# Mutating a nanobody against a DUF5615 protein

Target, a DUF5615 domain-containing protein from the Terrabacteria group: MRFLIDNNLSPAVAAGLRNQGHDAEHLRDYGLAAAPDEIVLDRARQEQRVLISADTDFGTLLASSGASEPSVLLVRRISGRRAAQIVAILVANLAAVADDLASGAIVVVGEDWLRVRPLPILRGK

Starting nanobody, numbered sequentially along the chain: QVQLVESGGGSVQAGGSLRLSCAASGSILSIKLMGWYRQAPGKQRELVAAISSKGTTIYADFVKGRFTISRDNAKNTVYLQMNSLKPEDTAVYYCKALIRTSADDELYRNYWGQGTQVTVSS

Predicted structure:
């Protein structure tokens, strides 16, 4: 799959995903390390990449905008974890959510749980 | 209230085959992912193979085409066909499943079986 790794995760996460056969790029390599979340989301959408981040604000932004892309994979409880541990968590769960991420979704990965919400997030009826 | 029960473990000579089964039961709305992990004495538990509800599969590199994971969604059961077994495959094999038990959201939790022993003698 094609990924964009947010600056709150190490570039080693992108390298680890590449070693697993994915097309992963890190936001730092685009010079966007300090960019607002809206700019980061727009870049992921433009490049047809799933955004991987530890920042839950991306889910809120997608819900408020009504957008159908990009898909976002949010990783919780990364404090104290090495990049290899984060890659292991991602790899272990990607088979479960690959189709959801391809169709447009917000996926949240916790310590021993997973949540999937299809995009767009609809309000009202 | 969810239980995972493994079966099919045992002893076999190198080059032999075994088929593991794991059935999930209890209060289950859906199962997003089922898979197998293994742990040899003194080693960390490691992923062997996993399969999604839609048939997407992952295999560890050490499998090298020797194992095949499959799934019967109607029975909430996952299988691991293990061929060309090597002494290095000796371990306790654990079933894991990512299961939704509530209709309130798309929250899935991990559940583990108790493990089944696989022993491959040279």
């Amino acid at each position: 799959m094609r990924f964009l790794i947010d600056n709150n995760l190490s570039p080693a996460v992108a390298a680890g995903l590449r070693n697993q056969g994915h097309d992963a790029e890190h936001l730092r390599d685009y010079g966007l390390a300090a960019a607002p979340d809206e700019i980061v989301l727009d870049r992921a959408r433009q490049e047809q990449r799933v955004l991987i981040s530890a920042d839950t604000d991306f889910g809120t932004l997608l819900a408020s905008s009504g957008a159908s892309e990009p898909s976002v994979l949010l990783v919780r409880r990364i404090s104290g974890r090495r990049a290899a541990q984060i890659v292991a968590i991602l790899v272990a769960n990607l088979a479960a959510v690959a189709d959801d991420l391809a169709s447009g979704a917000i996926v949240v990965v916790g310590e021993d749980w997973l949540r999937v919400r299809p995009l767009p997030i609809l309000r009202g009826k | 209230q969810v239980q995972l029960v493994e079966s099919g473990g045992g002893s076999v000579q190198a080059g032999g085959s075994l088929r593991l089964s794991c059935a999930a039961s209890g209060s289950i709305l859906s199962i997003k992912l089922m898979g197998w992990y293994r742990q040899a004495p003194g080693k960390q538990r490691e992923l062997v193979a996993a399969i999604s509800s839609k048939g997407t599969t992952i295999y560890a590199d050490f499998v090298k085409g020797r194992f095949t994971i499959s799934r019967d969604n109607a029975k909430n059961t996952v299988y691991l066909q293990m061929n060309s077994l090597k002494p290095e495959d000796t371990a306790v094999y654990y079933c894991k499943a990512l299961i939704r038990t509530s209709a309130d959201d798309e929250l899935y939790r991990n559940y583990w079986g108790q493990g089944t022993q696989v022993t491959v003698s040279s």

The site on the target had a helical part, running from V91 to D100, and a strand spanning W113 to P118, preceded by the loop residue D112. At the start, the nanobody's CDR1 and CDR2 faced the helical part, around target A95 and A96. CDR3 lay along the strand, making backbone hydrogen bonds with target D112 and L114.

All structures and outcomes here were computed, and none was measured in an experiment. Each trial mutated the best nanobody so far, the incumbent, and was compared with it.

## Trial 1

In the variant with T to I at position 56 and E to Q at position 106, the predicted interaction was strengthened. Binder I56 rested on target A95 as threonine had, but with a wholly nonpolar side chain. Binder E106 had only grazed the strand, whereas Q106 packed against target V116 and made a backbone hydrogen bond with it, plausibly extending the strand pairing. Either mutation could have helped, and both were carried forward.

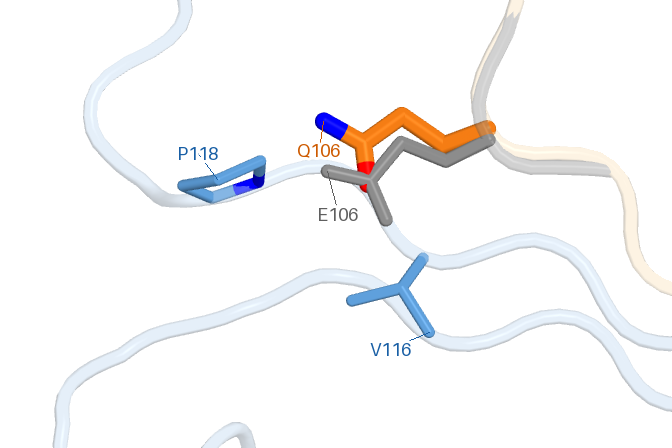
E to Q at position 106, with the old side chain gray, the new one orange, and target V116 and P118 blue. Here and below, any dashes link polar atoms that lie close in one sampled model; the description keeps to bonds found in a majority of the models.

## Trial 2

With R to N at position 109 and N to L at position 110, predicted binding was reduced. Binder residue 109 still only brushed target D112 and W113, and L110 kept the backbone bond and packing with target D112. The contacts did not explain the loss, though leucine may be a poor neighbor for an aspartate. The incumbent stayed.

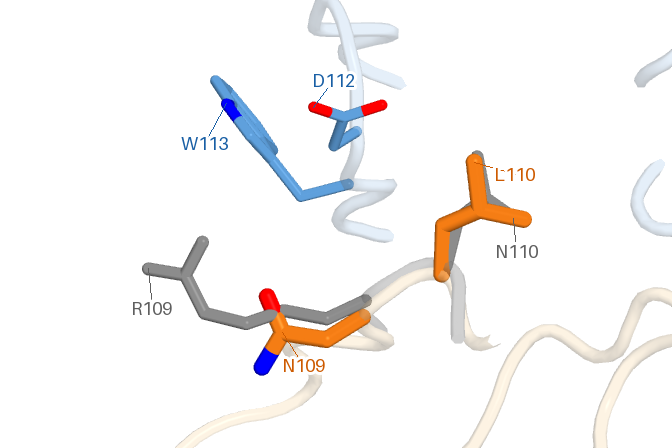
R to N at position 109 and N to L at position 110, beside target D112 and W113.

## Trial 3

The computed outcome for L to V at position 33 and L to Q at position 107 was a large loss. Binder V33 still met target A96, and Q107 still met target W113. However, binder I56 came off target A95, and Q106 stopped packing against target V116. The leucines may have helped seat both parts of the interface, and they were retained.

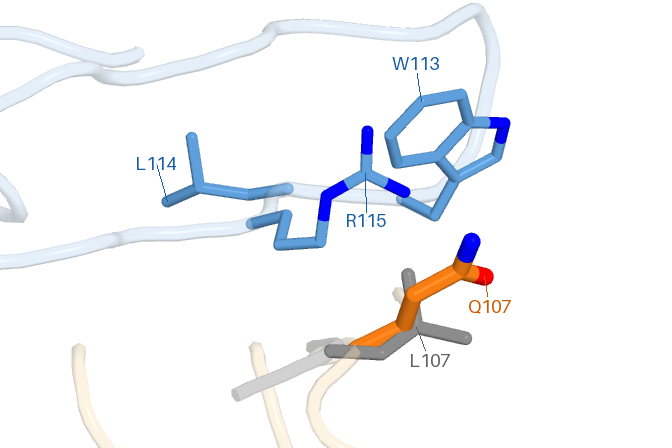
L to Q at position 107, beside target W113, L114 and R115.

## Trial 4

In the variant with L to P at position 33 and S to N at position 52, the modelled interaction was greatly weakened. Binder L33 and S52 had lain against target A96 and A95, respectively. The variant could not be placed reliably on the target, leaving its contacts unknown, and it was dropped. Proline may have distorted CDR1, or asparagine may have crowded the helix.

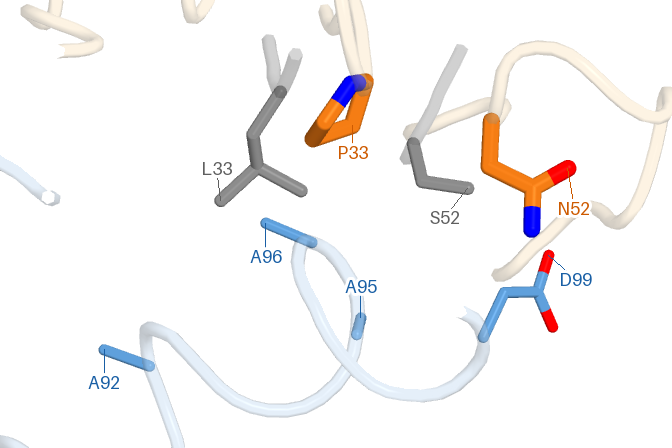
L to P at position 33 and S to N at position 52, near target A95 and A96.

## Trial 5

With S to Y at position 52 and Y to D at position 108, predicted binding fell sharply. Binder S52 had touched target A95, and Y108 had paired with the backbone of target L114, but the new complex was too uncertain to read. A bulky ring at the helix and a charge beside a leucine were both plausible causes. Neither mutation was kept.

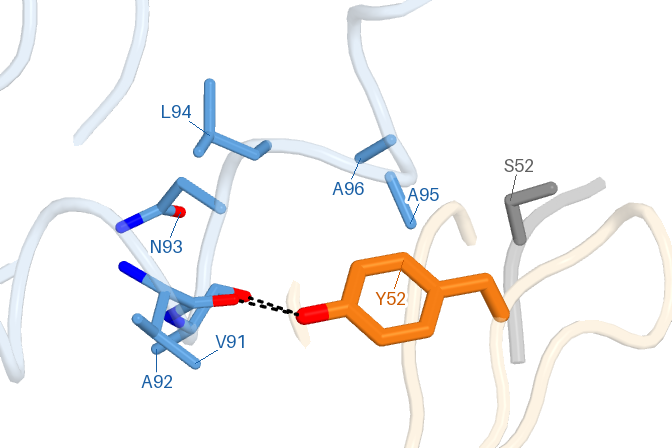
S to Y at position 52, beside target V91 through A96.

## Trial 6

Against the incumbent, L to F at position 33 with L to G at position 107 was a large predicted loss. The leucines had covered target A96 and W113, respectively, and no dependable binding mode emerged without them. Phenylalanine may have been too bulky, while glycine removed a packing side chain and may have loosened CDR3. The incumbent stood.

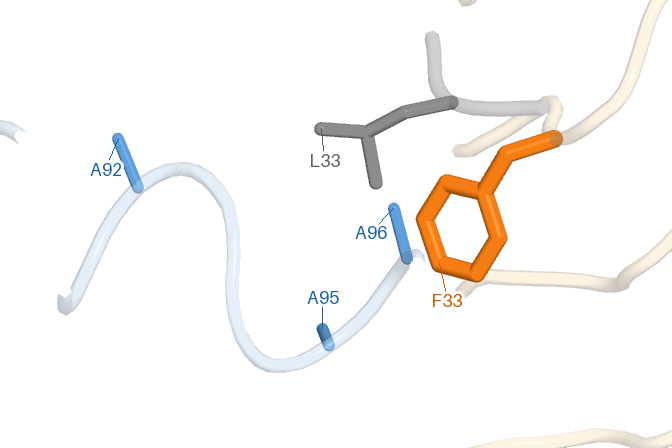
L to F at position 33, beside target A92, A95 and A96.

## Trial 7

In the variant with L to V at position 33 and L to R at position 107, the predicted interaction was much weaker. The new residues still reached target A96 and W113, but binder I56 left target A95. Binder Q106 lost its backbone bond and packing with target V116, leaning on target R115 instead. As in trial 3, replacing these leucines seemed to unsettle other contacts, and the variant was discarded.

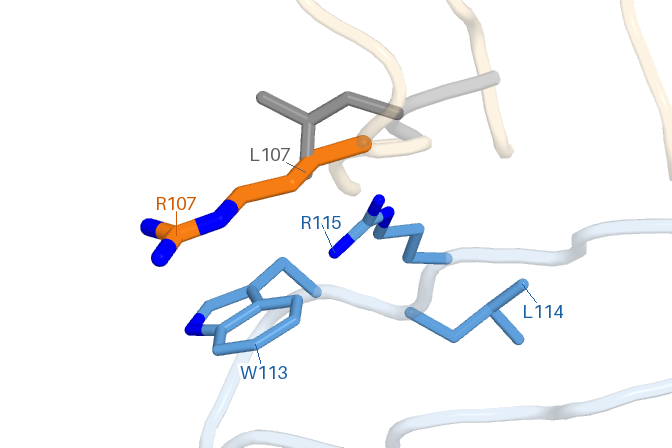
L to R at position 107, beside target W113, L114 and R115.

## Trial 8

With K to G at position 54 and Q to M at position 106, predicted binding was roughly maintained. Binder G54 gave up the lysine's salt bridge to target D99 and made no lasting contact. Binder M106 kept both the backbone bond and the packing with target V116. The salt bridge therefore looked dispensable, unless methionine had offset its loss. The incumbent was unchanged.

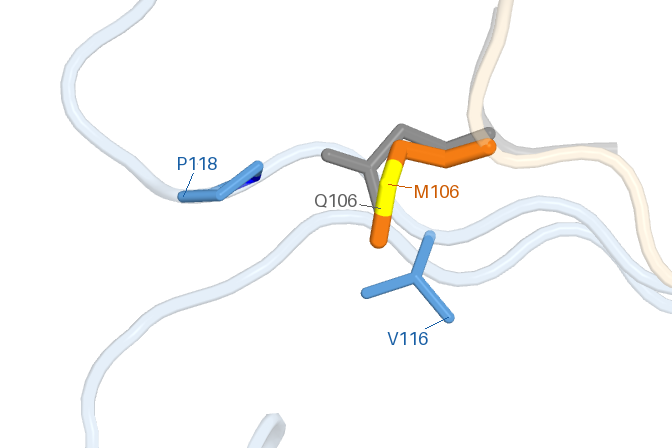
Q to M at position 106, beside target V116 and P118.

## Trial 9

The computed result of I to W at position 58 and Y to M at position 108 was a large loss. Binder I58 had spanned target V91 and A95, whereas W58 met only V91. Binder L47 gained contact with target A92 while I56 lost target A95, suggesting that the large ring had shifted the nanobody on the helix. Binder M108 kept the backbone bond to target L114 but could not be ruled out as a cause. Both mutations were dropped.

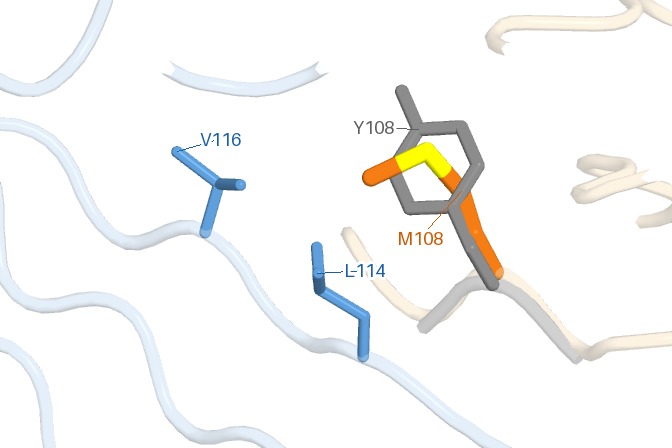
Y to M at position 108, beside target L114 and V116.

## Trial 10

In the variant with L to N at position 98 and Y to D at position 108, the modelled interaction was greatly weakened. Both original residues had engaged target L114, binder L98 by packing and Y108 through its backbone. The variant gave no trustworthy placement and was set aside. Polar and charged groups were probably poor company for that hydrophobic side chain.

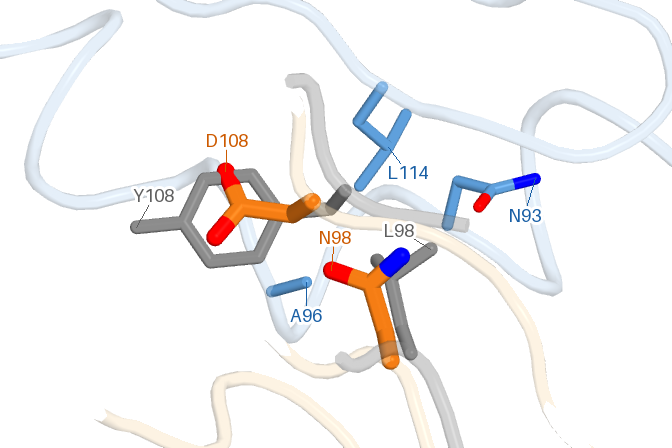
L to N at position 98 and Y to D at position 108, near target N93, A96 and L114.

## Trial 11

With I to L at position 58 and L to P at position 98, predicted binding was reduced. Binder L58 kept target V91 but lost A95, and P98 still touched target L114. New packing of binder K54 on target D99 and binder Q106 on target R117 did not make up the difference. Proline may have strained the base of CDR3, though its effect was not isolated. The incumbent remained.

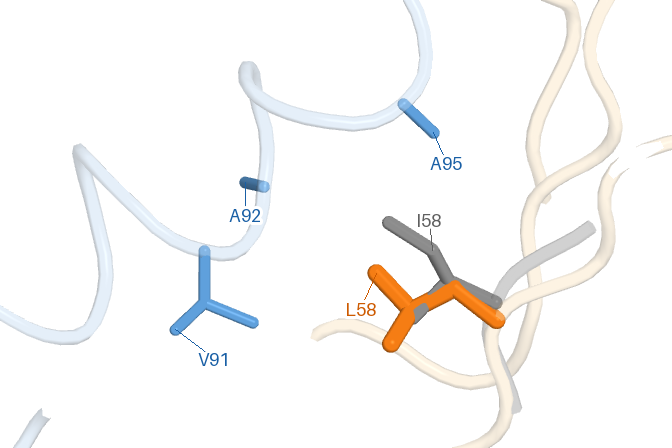
I to L at position 58, beside target V91, A92 and A95.

## Trial 12

Relative to the incumbent, Y to N at position 108 with N to Y at position 110 was predicted to be a wash. The backbone bonds to target L114 and D112 survived. Binder Y110 added packing and a hydrogen bond with target N93, while K32 stopped packing against target A96. Gains and losses may have cancelled, and the pair was not adopted.

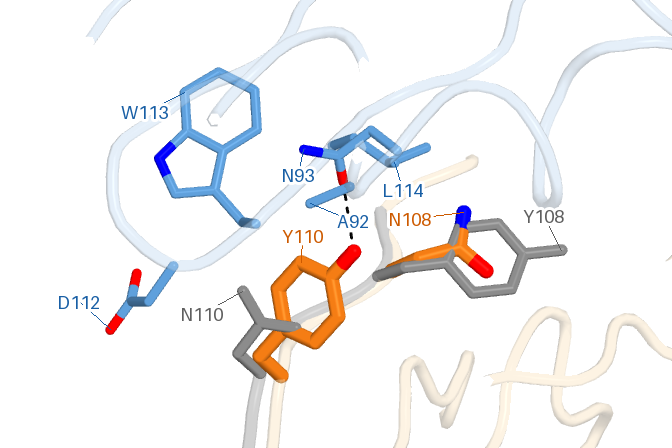
Y to N at position 108 and N to Y at position 110, near target N93, D112 and L114.

## Trial 13

In the variant with I to V at position 58 and D to E at position 105, the predicted interaction was strengthened. Binder V58 only skimmed target V91, where isoleucine had packed against both V91 and A95. Binder E105 kept the aspartate's salt bridge to target R115. The contacts gave no clear reason for the gain, although the longer glutamate may have reached the arginine more comfortably. This variant became the incumbent.

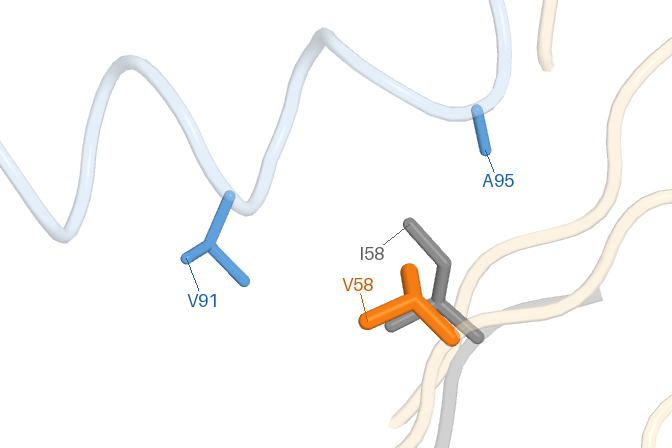
I to V at position 58, beside target V91 and A95.

## Trial 14

With S to Y at position 52 and I to L at position 56, predicted binding was greatly reduced. Binder Y52 pressed against target A95 and A96, which serine had only grazed in this incumbent. However, binder L56 lost hold of target A95, and N110 stopped packing against target D112. The ring may have propped the surfaces apart, or leucine may have fitted less well than isoleucine. Neither was kept.

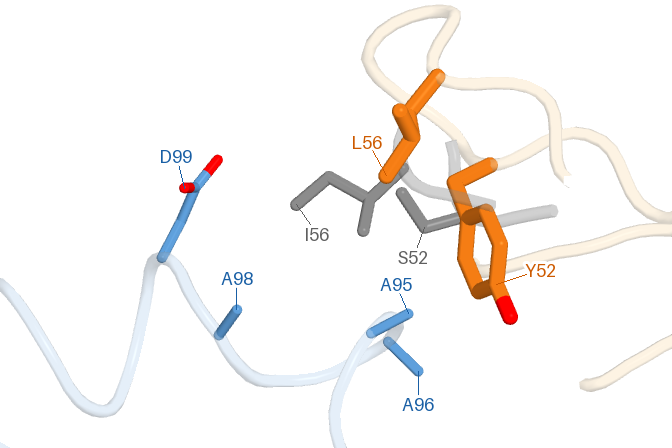
S to Y at position 52 and I to L at position 56, near target A95, A96, A98 and D99.

## Trial 15

The computed outcome for Q to V at position 106 and N to K at position 110 was a large loss. Binder K110 retained the earlier contacts, adding a salt bridge to target D112 and a hydrogen bond to the backbone of target E111. Binder V106, however, traded the bond and packing with target V116 for packing on target R115, which lost its salt bridge to binder E105. Disruption at this end of the strand apparently outweighed any benefit at the other, and the incumbent stayed.

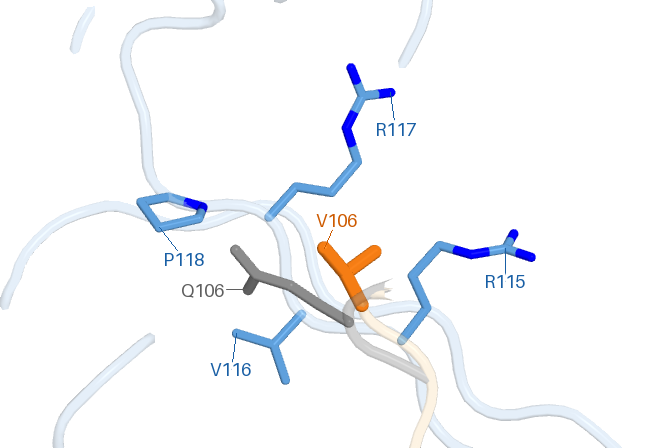
Q to V at position 106, beside target R115 through P118.

## Trial 16

In the variant with S to D at position 52 and Y to N at position 108, the modelled interaction was much weaker. Binder S52 had sat lightly against target A95 and A96, and Y108 had bonded to the backbone of target L114. The variant could not be positioned with confidence and was dropped. Since N108 had been tolerated in trial 12, albeit with a different partner mutation, suspicion fell on the new charge beside the alanines.

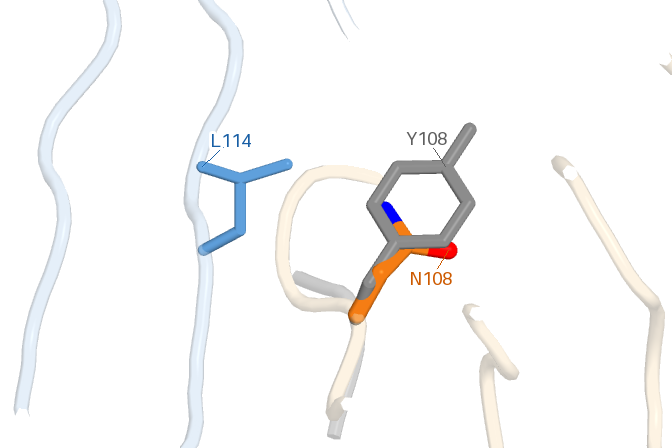
Y to N at position 108, beside target L114.

## Trial 17

With K to S at position 54 and R to Y at position 109, predicted binding was enhanced. Binder S54 replaced the salt bridge to target D99 with a hydrogen bond. Binder Y109 packed against target W113, which arginine had scarcely reached. An aromatic ring is a natural partner for tryptophan, although the credit could not be divided between the mutations. Both were carried forward.

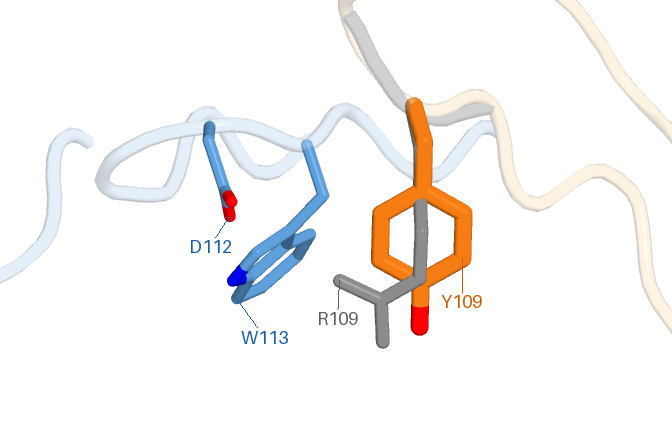
R to Y at position 109, beside target D112 and W113.

## Trial 18

Against the incumbent, L to Y at position 33 with I to L at position 56 was a large predicted loss. Binder Y33 still covered target A95 and A96, but L56 went from packing on target A95 to skimming A95, A98 and D99. Binder Q106 also lost its packing with target V116. As in trial 14, extra bulk at the helix or the altered branching at position 56 may have spoiled the fit. The incumbent was retained.

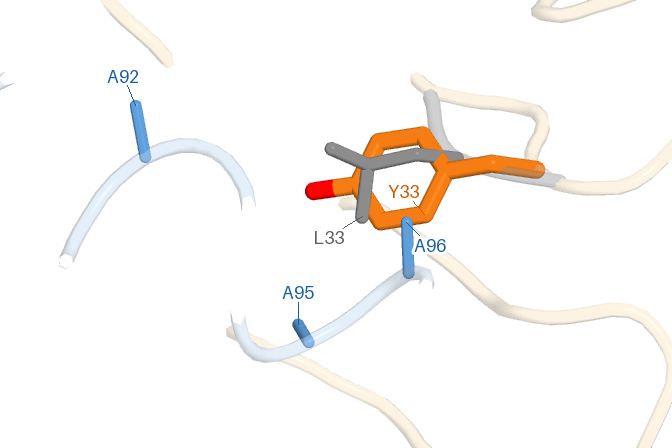
L to Y at position 33, beside target A92, A95 and A96.

## The final design

The best design was the one from trial 17, with a confidently modelled interface and far better predicted binding than the start. It carried K to S at position 54, T to I at position 56, I to V at position 58, D to E at position 105, E to Q at position 106 and R to Y at position 109.

Final sequence: QVQLVESGGGSVQAGGSLRLSCAASGSILSIKLMGWYRQAPGKQRELVAAISSSGITVYADFVKGRFTISRDNAKNTVYLQMNSLKPEDTAVYYCKALIRTSADEQLYYNYWGQGTQVTVSS

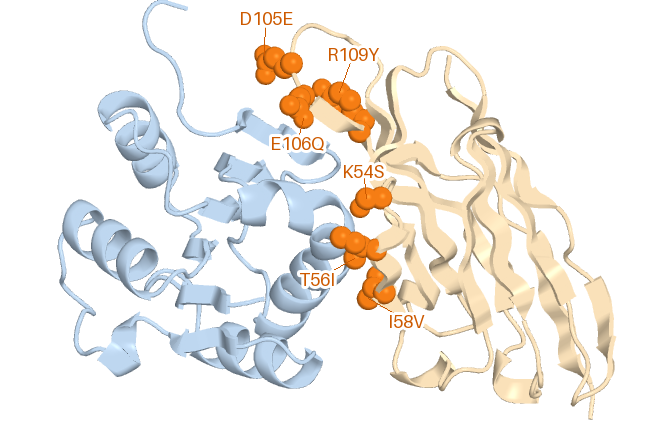
The final complex, with the target pale blue, the binder pale orange and the side chains that differ from the start as orange spheres.

## What this target wants from a binder

Because mutations came in pairs, preferences at single positions remained inferences. Along the target strand, the predictions favored backbone pairing of binder positions 106, 108 and 110 with target V116, L114 and D112. Glutamine or methionine at position 106 supported that pairing, whereas glutamate and valine did not. The favored side chains nearby were hydrophobic L98 against target L114, L107 and aromatic Y109 against target W113, and acidic E105 opposite target R115.

At the helix, the predictions favored a close aliphatic fit, with binder L33 over target A95 and A96, I56 on target A95, a small serine at position 52 and a compact valine at position 58. Binder K32 and S54 supplied charged and polar partners for target D100 and D99.

The predictions disfavored variants that replaced binder L33, L98 or L107, enlarged or charged position 52, or placed leucine at 56, tryptophan at 58 or aspartate at 108. New contacts did not rescue designs that lost the packing of position 56 on target A95 or of position 106 on target V116.